# Single substitutions in a nanobody against a bacterial peptidyl-prolyl cis-trans isomerase

Target isomerase: MSITTGKMVSIEYTLTLDNGDVADTNVGGDPLAFECGAGQIIPGLEKELEGLAEGDMKQVTVVPEEAYGAYVDEAVMDVPKSNVPEEGLSVGAYLQAQGEDGQILNGVITEIGDENVIIDFNHPLAGKTLTFDVKVLGVE

Starting nanobody: QVQLQESGGGLVQAGGSLRLSCAASGSLPAFKVWTWYRQAPGKQREWVATMEGESNTNYASSVEGRFTLSRDNAKNTVYLQMNSLKPEDTAVYYCNLLQRNDFYWGQGTQVTVSS

Computed backbone of the complex, before any changes:
Amino acid sequence: MSITTGKMVSIEYTLTLDNGDVADTNVGGDPLAFECGAGQIIPGLEKELEGLAEGDMKQVTVVPEEAYGAYVDEAVMDVPKSNVPEEGLSVGAYLQAQGEDGQILNGVITEIGDENVIIDFNHPLAGKTLTFDVKVLGVE
Amino acid sequence: QVQLQESGGGLVQAGGSLRLSCAASGSLPAFKVWTWYRQAPGKQREWVATMEGESNTNYASSVEGRFTLSRDNAKNTVYLQMNSLKPEDTAVYYCNLLQRNDFYWGQGTQVTVSS
Repeated sequence: MSITTGKMVSIEYTLTLDNGDVADTNVGGDPLAFECGAGQIIPGLEKELEGLAEGDMKQVTVVPEEAYGAYVDEAVMDVPKSNVPEEGLSVGAYLQAQGEDGQILNGVITEIGDENVIIDFNHPLAGKTLTFDVKVLGVE
Repeated sequence: QVQLQESGGGLVQAGGSLRLSCAASGSLPAFKVWTWYRQAPGKQREWVATMEGESNTNYASSVEGRFTLSRDNAKNTVYLQMNSLKPEDTAVYYCNLLQRNDFYWGQGTQVTVSS
């Protein structure tokens, strides 16, 4: 049975960045399950998995425009430490801000200084070319 | 449009355990950022824990070693296993999902830890 729109697909994958770093993997954990054609994974990956069957393996490279978009320097903000609740003052903490349109944005603290913190509101994978090594575990 | 529903809260004695769930109603892309927050009466909302993708987890120092995130992708659900609960953990717990550039909130679930 091959991967086509409407099938439930299970995969094992490792996501590697251009610098060789592994950004995400489910090897050793639960499979990633998704419905083909339902927009549940990034389009560049889904398209390359169509037609594969259980046991097939494929390496897929996806440019930022077909993944999580460009990295935006202006989304990295220097914020006074007094504006951050003490309970959320940790590197790796996700904080929320209200954007110009009233939308709520999630940012992560990347640095805590003496008087300020640096908060990055980019998606964690913004600006990254993504290489997936995929093994199809099941198609239903 | 995605909606989130938290569940699993309740009344528990100090030292006890609860498992919170946050289920999404829609189909979601693979890479997700799930975050739990909590808010006690009269206090500001506090970050608790975040899971980025499948394996990158971070915890607030007040819960590290006691709380554990996990997920079930087929059900679009993230779990917060809360062990060794203390009265200080009493709060409404909210989940938040960042997916691509969209984010979503649940309505919260009450956790009450009694002595």

The starting site spanned the target's Gly92–Gln96 strand and His123–Leu125 loop, along with nearby residues including Asp24, Gln40, Tyr68 and Ile104. The binder reached it with all three complementarity-determining regions (CDRs) and part of its framework. Numbering is sequential along each chain and follows no antibody scheme.

All structures and binding outcomes were computed, and none was measured. Each variant was built from and compared with the reference, meaning the best design up to that point.

## 1. E52Y

Compared with the reference, E52Y in CDR2 produced looser predicted binding. Binder Glu52 had hydrogen-bonded to target Tyr94 and rested against both that residue and Pro124. The variant could not be placed reliably, so its contacts were unknown. A bulky ring may have been a poor replacement for the hydrogen-bonding carboxylate.

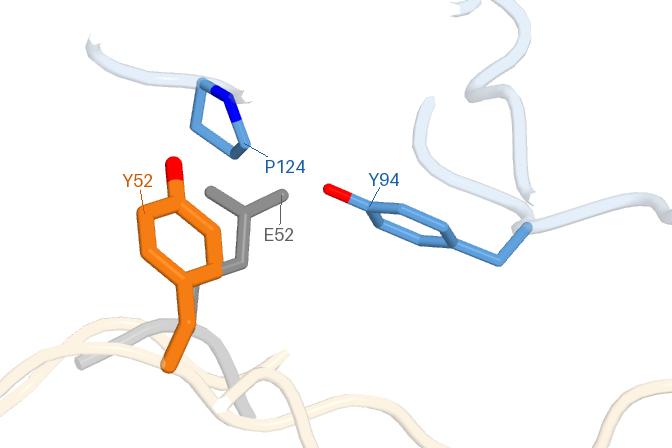
E52Y laid onto the earlier pose near target Tyr94 and Pro124, with the old side chain gray, the new one orange and target residues blue. Only one of the repeated predictions is pictured each time, with dashes for its possible hydrogen bonds; a bond that most other predictions lack is treated as absent in the text.

## 2. F103N

The predicted result of F103N in CDR3 was greatly improved binding. Binder Phe103 had lain against target Ile104, whereas Asn103 only grazed target Asn106, and binder Ser27 lost its hydrogen bond to target Gln40. These contacts did not explain the gain, although a small amide may suit a polar neighbor better than a phenyl ring does. The variant became the reference.

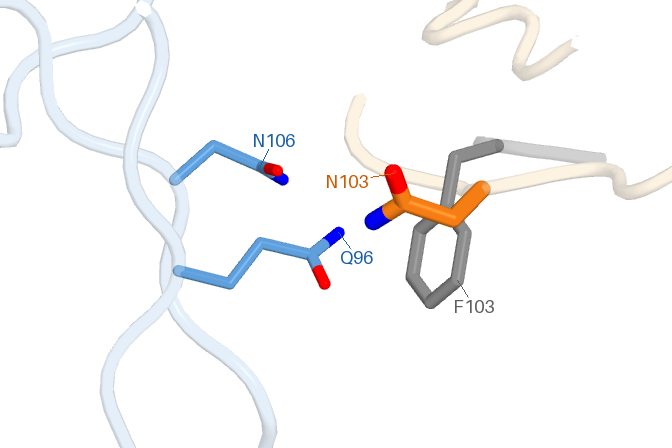
F103N near target Gln96 and Asn106, with the old binder laid onto the new pose.

## 3. L28W

Versus the reference, the L28W variant was predicted to be about as good a binder. In CDR1, Leu28 had contacted target Gln40, while Trp28 merely brushed target Leu32 and Ala33. Binder Ser27 picked up contact with Gln40, perhaps offsetting the loss. Leu28 was retained.

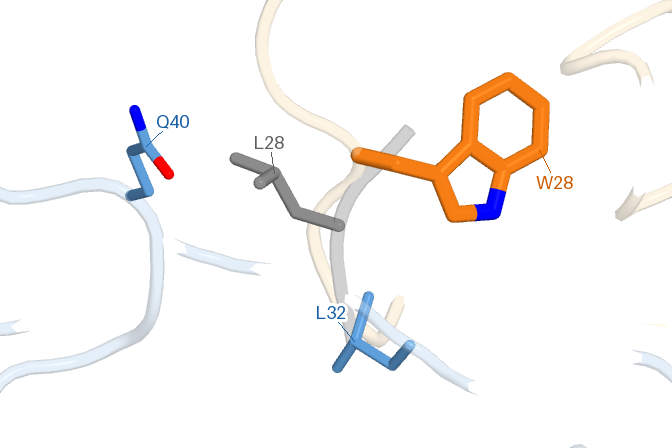
L28W with target Leu32 and Gln40.

## 4. G53A

In the G53A variant, the binder's modelled hold on the target was essentially unchanged. Gly53 in CDR2 had no consistent contact, and the added methyl group lightly touched target Asp21, Val22 and Ala23. Binder Ser55 and Arg71 gained hydrogen bonds to target Asp21 and the Ala23 backbone, respectively, while binder Glu54 drew away from the similarly charged target Asp24. These changes brought no net benefit, and Gly53 stayed.

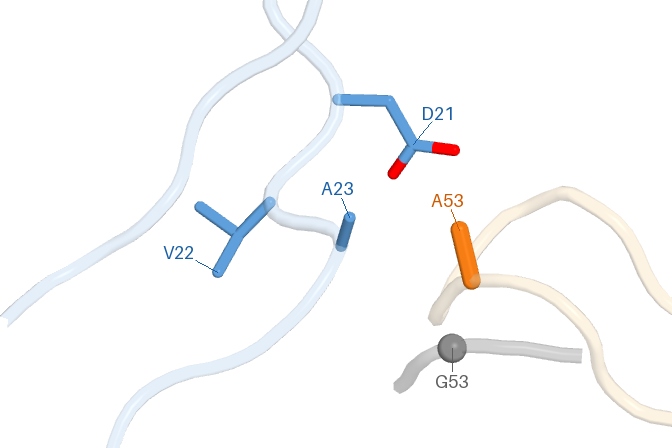
G53A beside target Asp21, Val22 and Ala23.

## 5. F31W

Predicted affinity was compromised by F31W in CDR1. Binder Phe31 had nestled against target Tyr68, His123, Pro124 and Leu125, with a backbone hydrogen bond to Tyr68. Trp31 kept the His123–Leu125 contacts but exchanged Tyr68 for contact and a hydrogen bond with target Asp24. Binder Tyr37 also lost its hydrogen bond to the target Tyr94 backbone. The larger indole probably fitted less well, and Phe31 was kept.

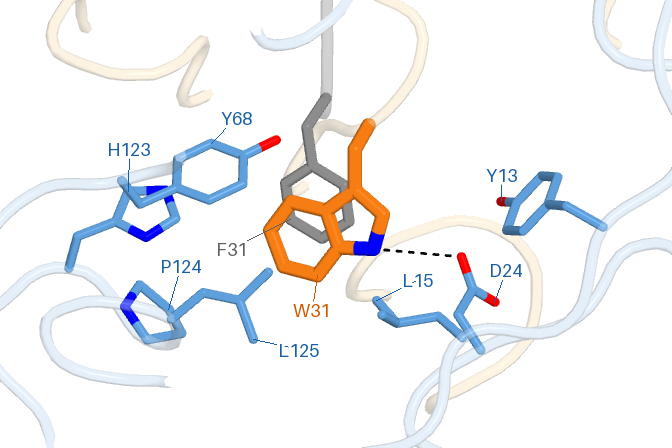
F31W among target Asp24, Tyr68 and His123–Leu125, with the old binder laid onto the new pose.

## 6. P29Y

Relative to the reference, P29Y in CDR1 was predicted to favor complex formation. Binder Pro29 had rested on target Leu32, whereas Tyr29 only skimmed target Tyr13, Leu32, Ala33 and Gln40. Binder Ala30 gained contact with target Tyr13, and new hydrogen bonds joined the binder's Phe31 backbone to target Asp24 and its Tyr37 to target Gln96.

Binder Glu46 moved away from the like charge of target Glu87, though binder Ser62 lost its hydrogen bond there and binder Trp105 left target Gln96. Removing proline's backbone constraint may have let CDR1 settle more favorably. This variant became the reference.

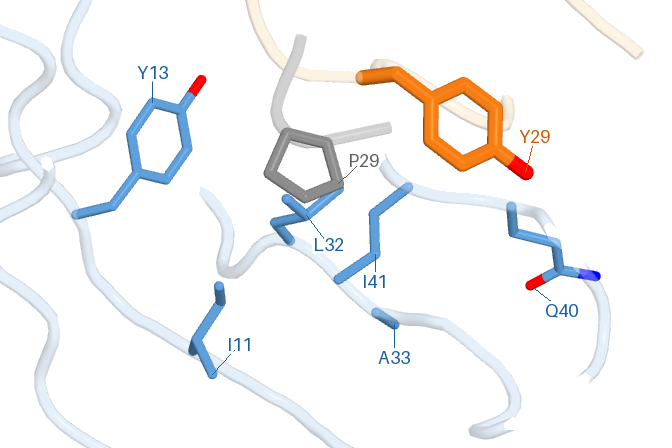
P29Y with target Tyr13, Leu32, Ala33 and Gln40.

## 7. N103L

N103L produced much looser predicted binding than the reference. In that design, binder Asn103 hydrogen-bonded to target Asn106; leucine touched the same residue but could not supply the bond. Binder Tyr29 gained contact with target Ile41, but binder Gln44, Asn76 and Leu98 lost interactions with target Pro85, Asp30 and Asn106, respectively. As with phenylalanine, a nonpolar side chain appeared ill suited here, and Asn103 remained.

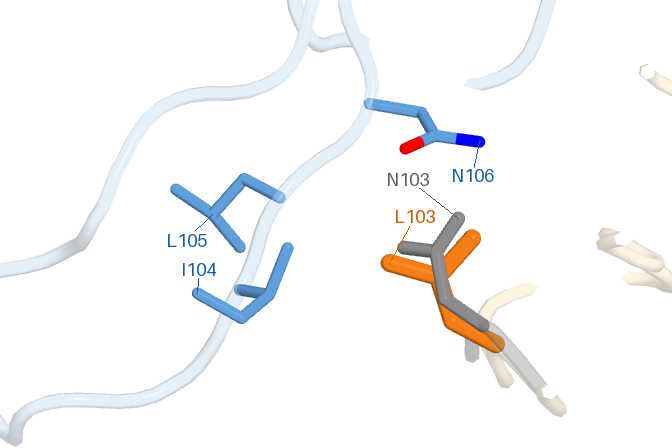
N103L beside target Ile104, Leu105 and Asn106, with the old binder laid onto the new pose.

## 8. Y29T

For Y29T, the computed result was binding largely unaffected. Like tyrosine, binder Thr29 made only glancing contact with target Tyr13, Leu32 and Gln40, and it no longer reached Ala33. The aromatic ring therefore seemed dispensable. The reference kept Tyr29.

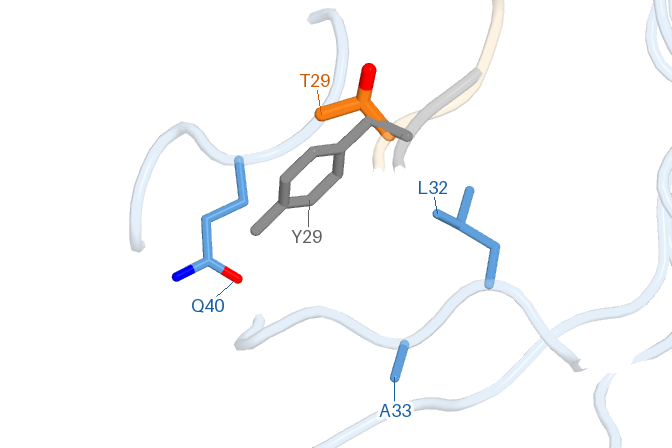
Y29T near target Leu32, Ala33 and Gln40.

## 9. N58T

Against the reference, the N58T variant was expected to bind about equally well. Both side chains at this CDR2 position only grazed target Gly92, so exchanging one small polar group for another probably mattered little. The substitution was not carried forward.

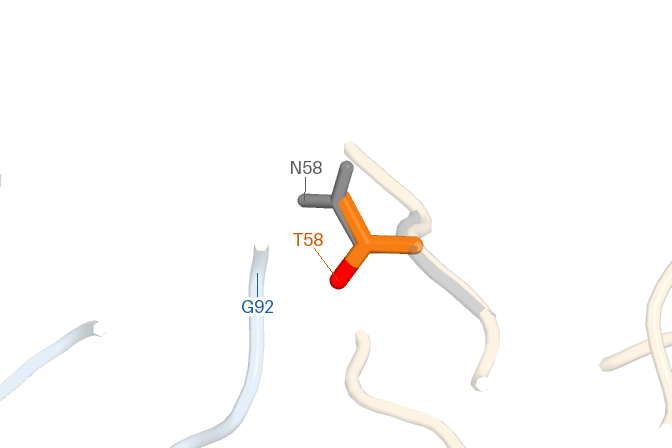
N58T next to target Gly92.

## 10. E54H

With E54H in CDR2, the binder's predicted hold on the target was far weaker. Binder Glu54 had contacted target Val22 and formed a backbone-to-backbone hydrogen bond with Ala23, despite lying near the negative charge of Asp24. His54 instead made a backbone hydrogen bond to target Asp24 and lay against Thr25 and Asn26.

The pose shifted, bringing binder Tyr29 against target Ile41 and Ile42 and binder Phe31 against Asp24. Binder Ala30 left target Tyr13, however, and the hydrogen bonds from the binder's Phe31 backbone and Tyr37 to target Asp24 and Tyr94 were lost. This rearrangement apparently outweighed any relief of charge repulsion. Glu54 was retained.

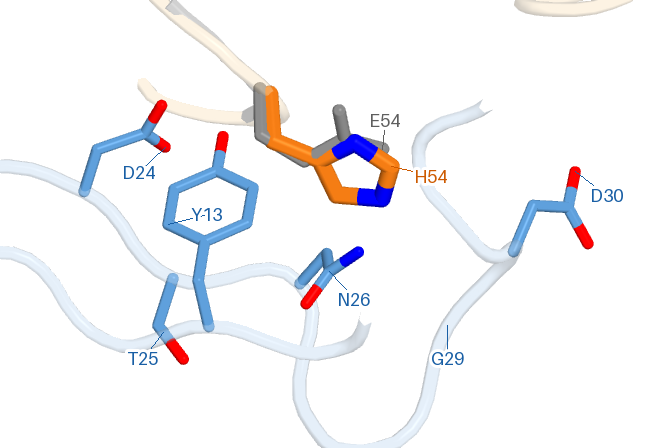
E54H near target Asp24, Thr25 and Asn26, with the old binder laid onto the new pose.

## 11. Y29S

Predicted affinity was improved by Y29S. Binder Ser29 kept only tyrosine's faint contacts with target Tyr13 and Leu32. Backbone hydrogen bonds appeared between binder Ala30 and target Tyr13 and between binder Lys32 and target Asp24, the latter replacing the one from Phe31. Binder Arg71 also bonded to the target Thr25 backbone. A small, unbranched residue may have let its neighbors seat better, although its own contacts did not explain the advantage over threonine. The variant became the reference.

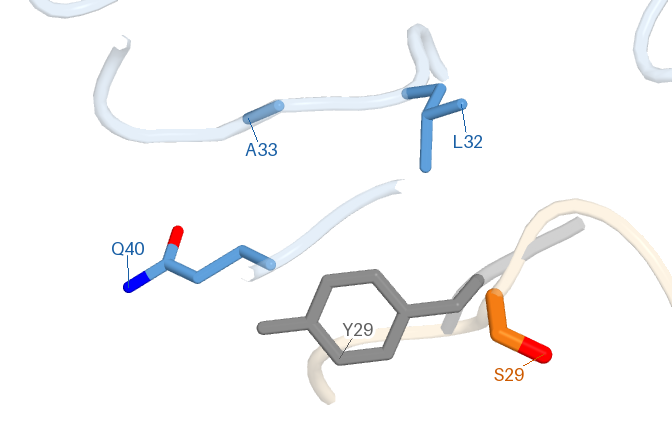
Y29S with target Leu32, Ala33 and Gln40.

## 12. N103I

Relative to the reference, N103I strongly disfavored complex formation in the predictions. Binder Ile103 lay along target Ile104, Leu105 and Asn106 but gave up the hydrogen bond to Asn106. Binder Arg100 gained a hydrogen bond to the target Gly39 backbone, while binder Lys32, Tyr37 and Arg71 lost theirs to target Asp24, Gln96 and Thr25, respectively. Broader nonpolar contact again seemed a poor substitute for the amide, so Asn103 stayed.

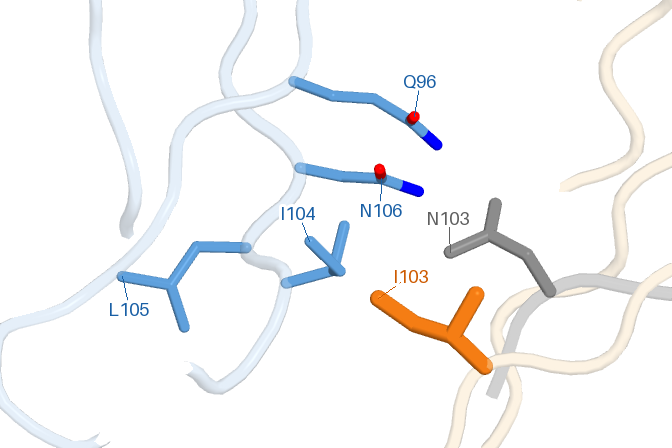
N103I with target Gln96 and Ile104–Asn106.

## 13. R100G

R100G in CDR3 gave much looser modelled binding than the reference. Binder Arg100 had only brushed target Gln40, and Gly100 scarcely reached target His123. Binder Trp105 regained contact with target Gln96, but binder Phe31 left target Ala23, and binder Lys32 lost both its salt bridge and its backbone hydrogen bond to target Asp24. The effect was probably indirect, perhaps through a more flexible loop or the loss of positive charge near an acidic target. Arg100 was kept.

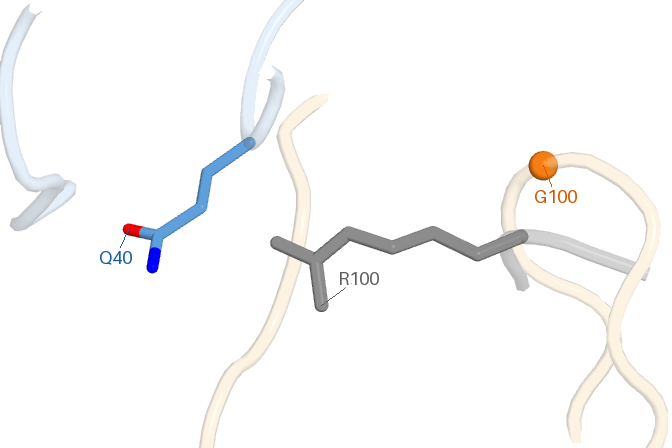
R100G near target Gln40.

## 14. F31I

The predicted result of F31I was far poorer binding. In the reference, binder Phe31 sat against target Ala23, His123, Pro124 and Leu125. No dependable pose emerged for the variant, leaving the cause uncertain. Isoleucine is also hydrophobic, but its branched shape may not have filled the space occupied by a flat ring. The reference was unchanged.

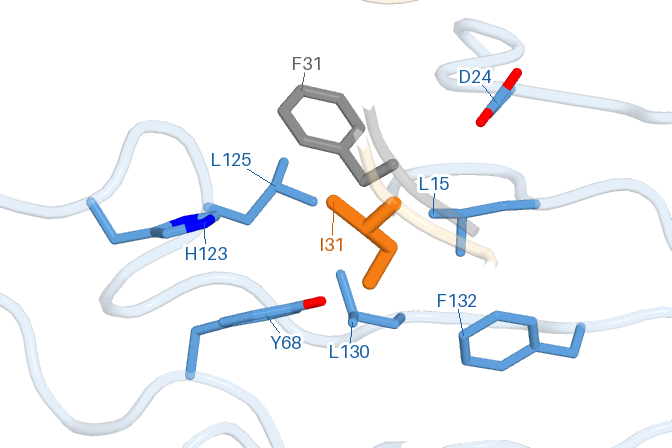
F31I with target residues including Leu15, Tyr68, His123 and Leu125.

## 15. G53Y

Versus the reference, the G53Y variant was computed to be a comparable binder. Binder Gly53 had lightly touched target Ala23 and Asp24, while Tyr53 settled against target Leu17 and Ala23. Binder Phe31, Ser55 and Asn73 gained interactions with target Leu15, Asp21 and Thr25, respectively. Binder Glu54 moved away from target Asp24 but lost its Val22 contact and its backbone bond with Ala23. Gains and losses apparently balanced, and Gly53 remained.

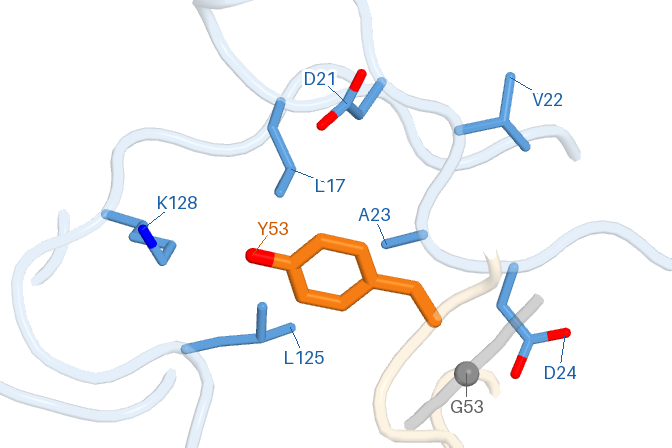
G53Y among target Leu17 and Asp21–Asp24.

## 16. F31R

In the F31R variant, the binder's predicted hold on the target was much weaker. Its position was too uncertain to show what replaced the contacts of binder Phe31 with target Ala23 and His123–Leu125. A flexible, charged side chain was probably a poor match for this largely nonpolar patch. Phe31 was retained.

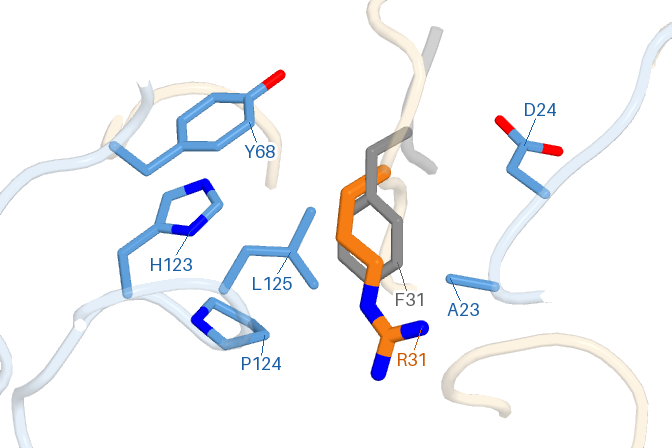
F31R with target Ala23, Asp24, Tyr68 and His123–Leu125.

## Final design and target preferences

The best design was the variant from section 11, which differed from the start by P29S/F103N. It had a confidently modelled interface and was predicted to bind far better than the starting nanobody.

Final nanobody: QVQLQESGGGLVQAGGSLRLSCAASGSLSAFKVWTWYRQAPGKQREWVATMEGESNTNYASSVEGRFTLSRDNAKNTVYLQMNSLKPEDTAVYYCNLLQRNDNYWGQGTQVTVSS

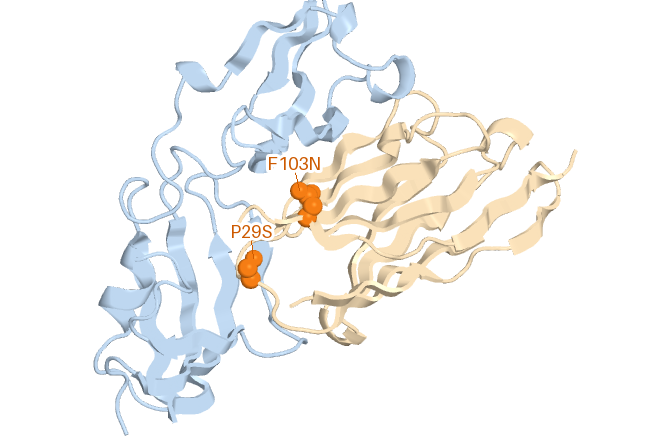
The final complex, with the target pale blue, the binder pale orange and the side chains that differ from the start as orange spheres.

The predictions favored a phenyl ring at binder position 31, against target Ala23 and His123–Leu125, and a small amide at 103, hydrogen-bonded to target Asn106. They also favored serine at 29, probably because it allowed binder Ala30 and Lys32 to engage target Tyr13 and Asp24. Glu52, Glu54 and Arg100 of the binder each outperformed the one alternative tried.

Other contacts supported the modelled interface but were not tested by substitution. Binder Val33, Tyr37, Trp47, Thr50 and Leu98 gathered around target Tyr94, and binder Tyr37 and Arg45 hydrogen-bonded to target Gln96. Binder Lys32 and Arg71 formed salt bridges with target Asp24, suggesting a preference for positive charge there.

The predictions argued against tryptophan, isoleucine or arginine at binder position 31, hydrophobic residues at 103, proline at 29, tyrosine at 52, histidine at 54 and glycine at 100. Binder positions 28, 53 and 58 tolerated the substitutions tried but offered no predicted gain.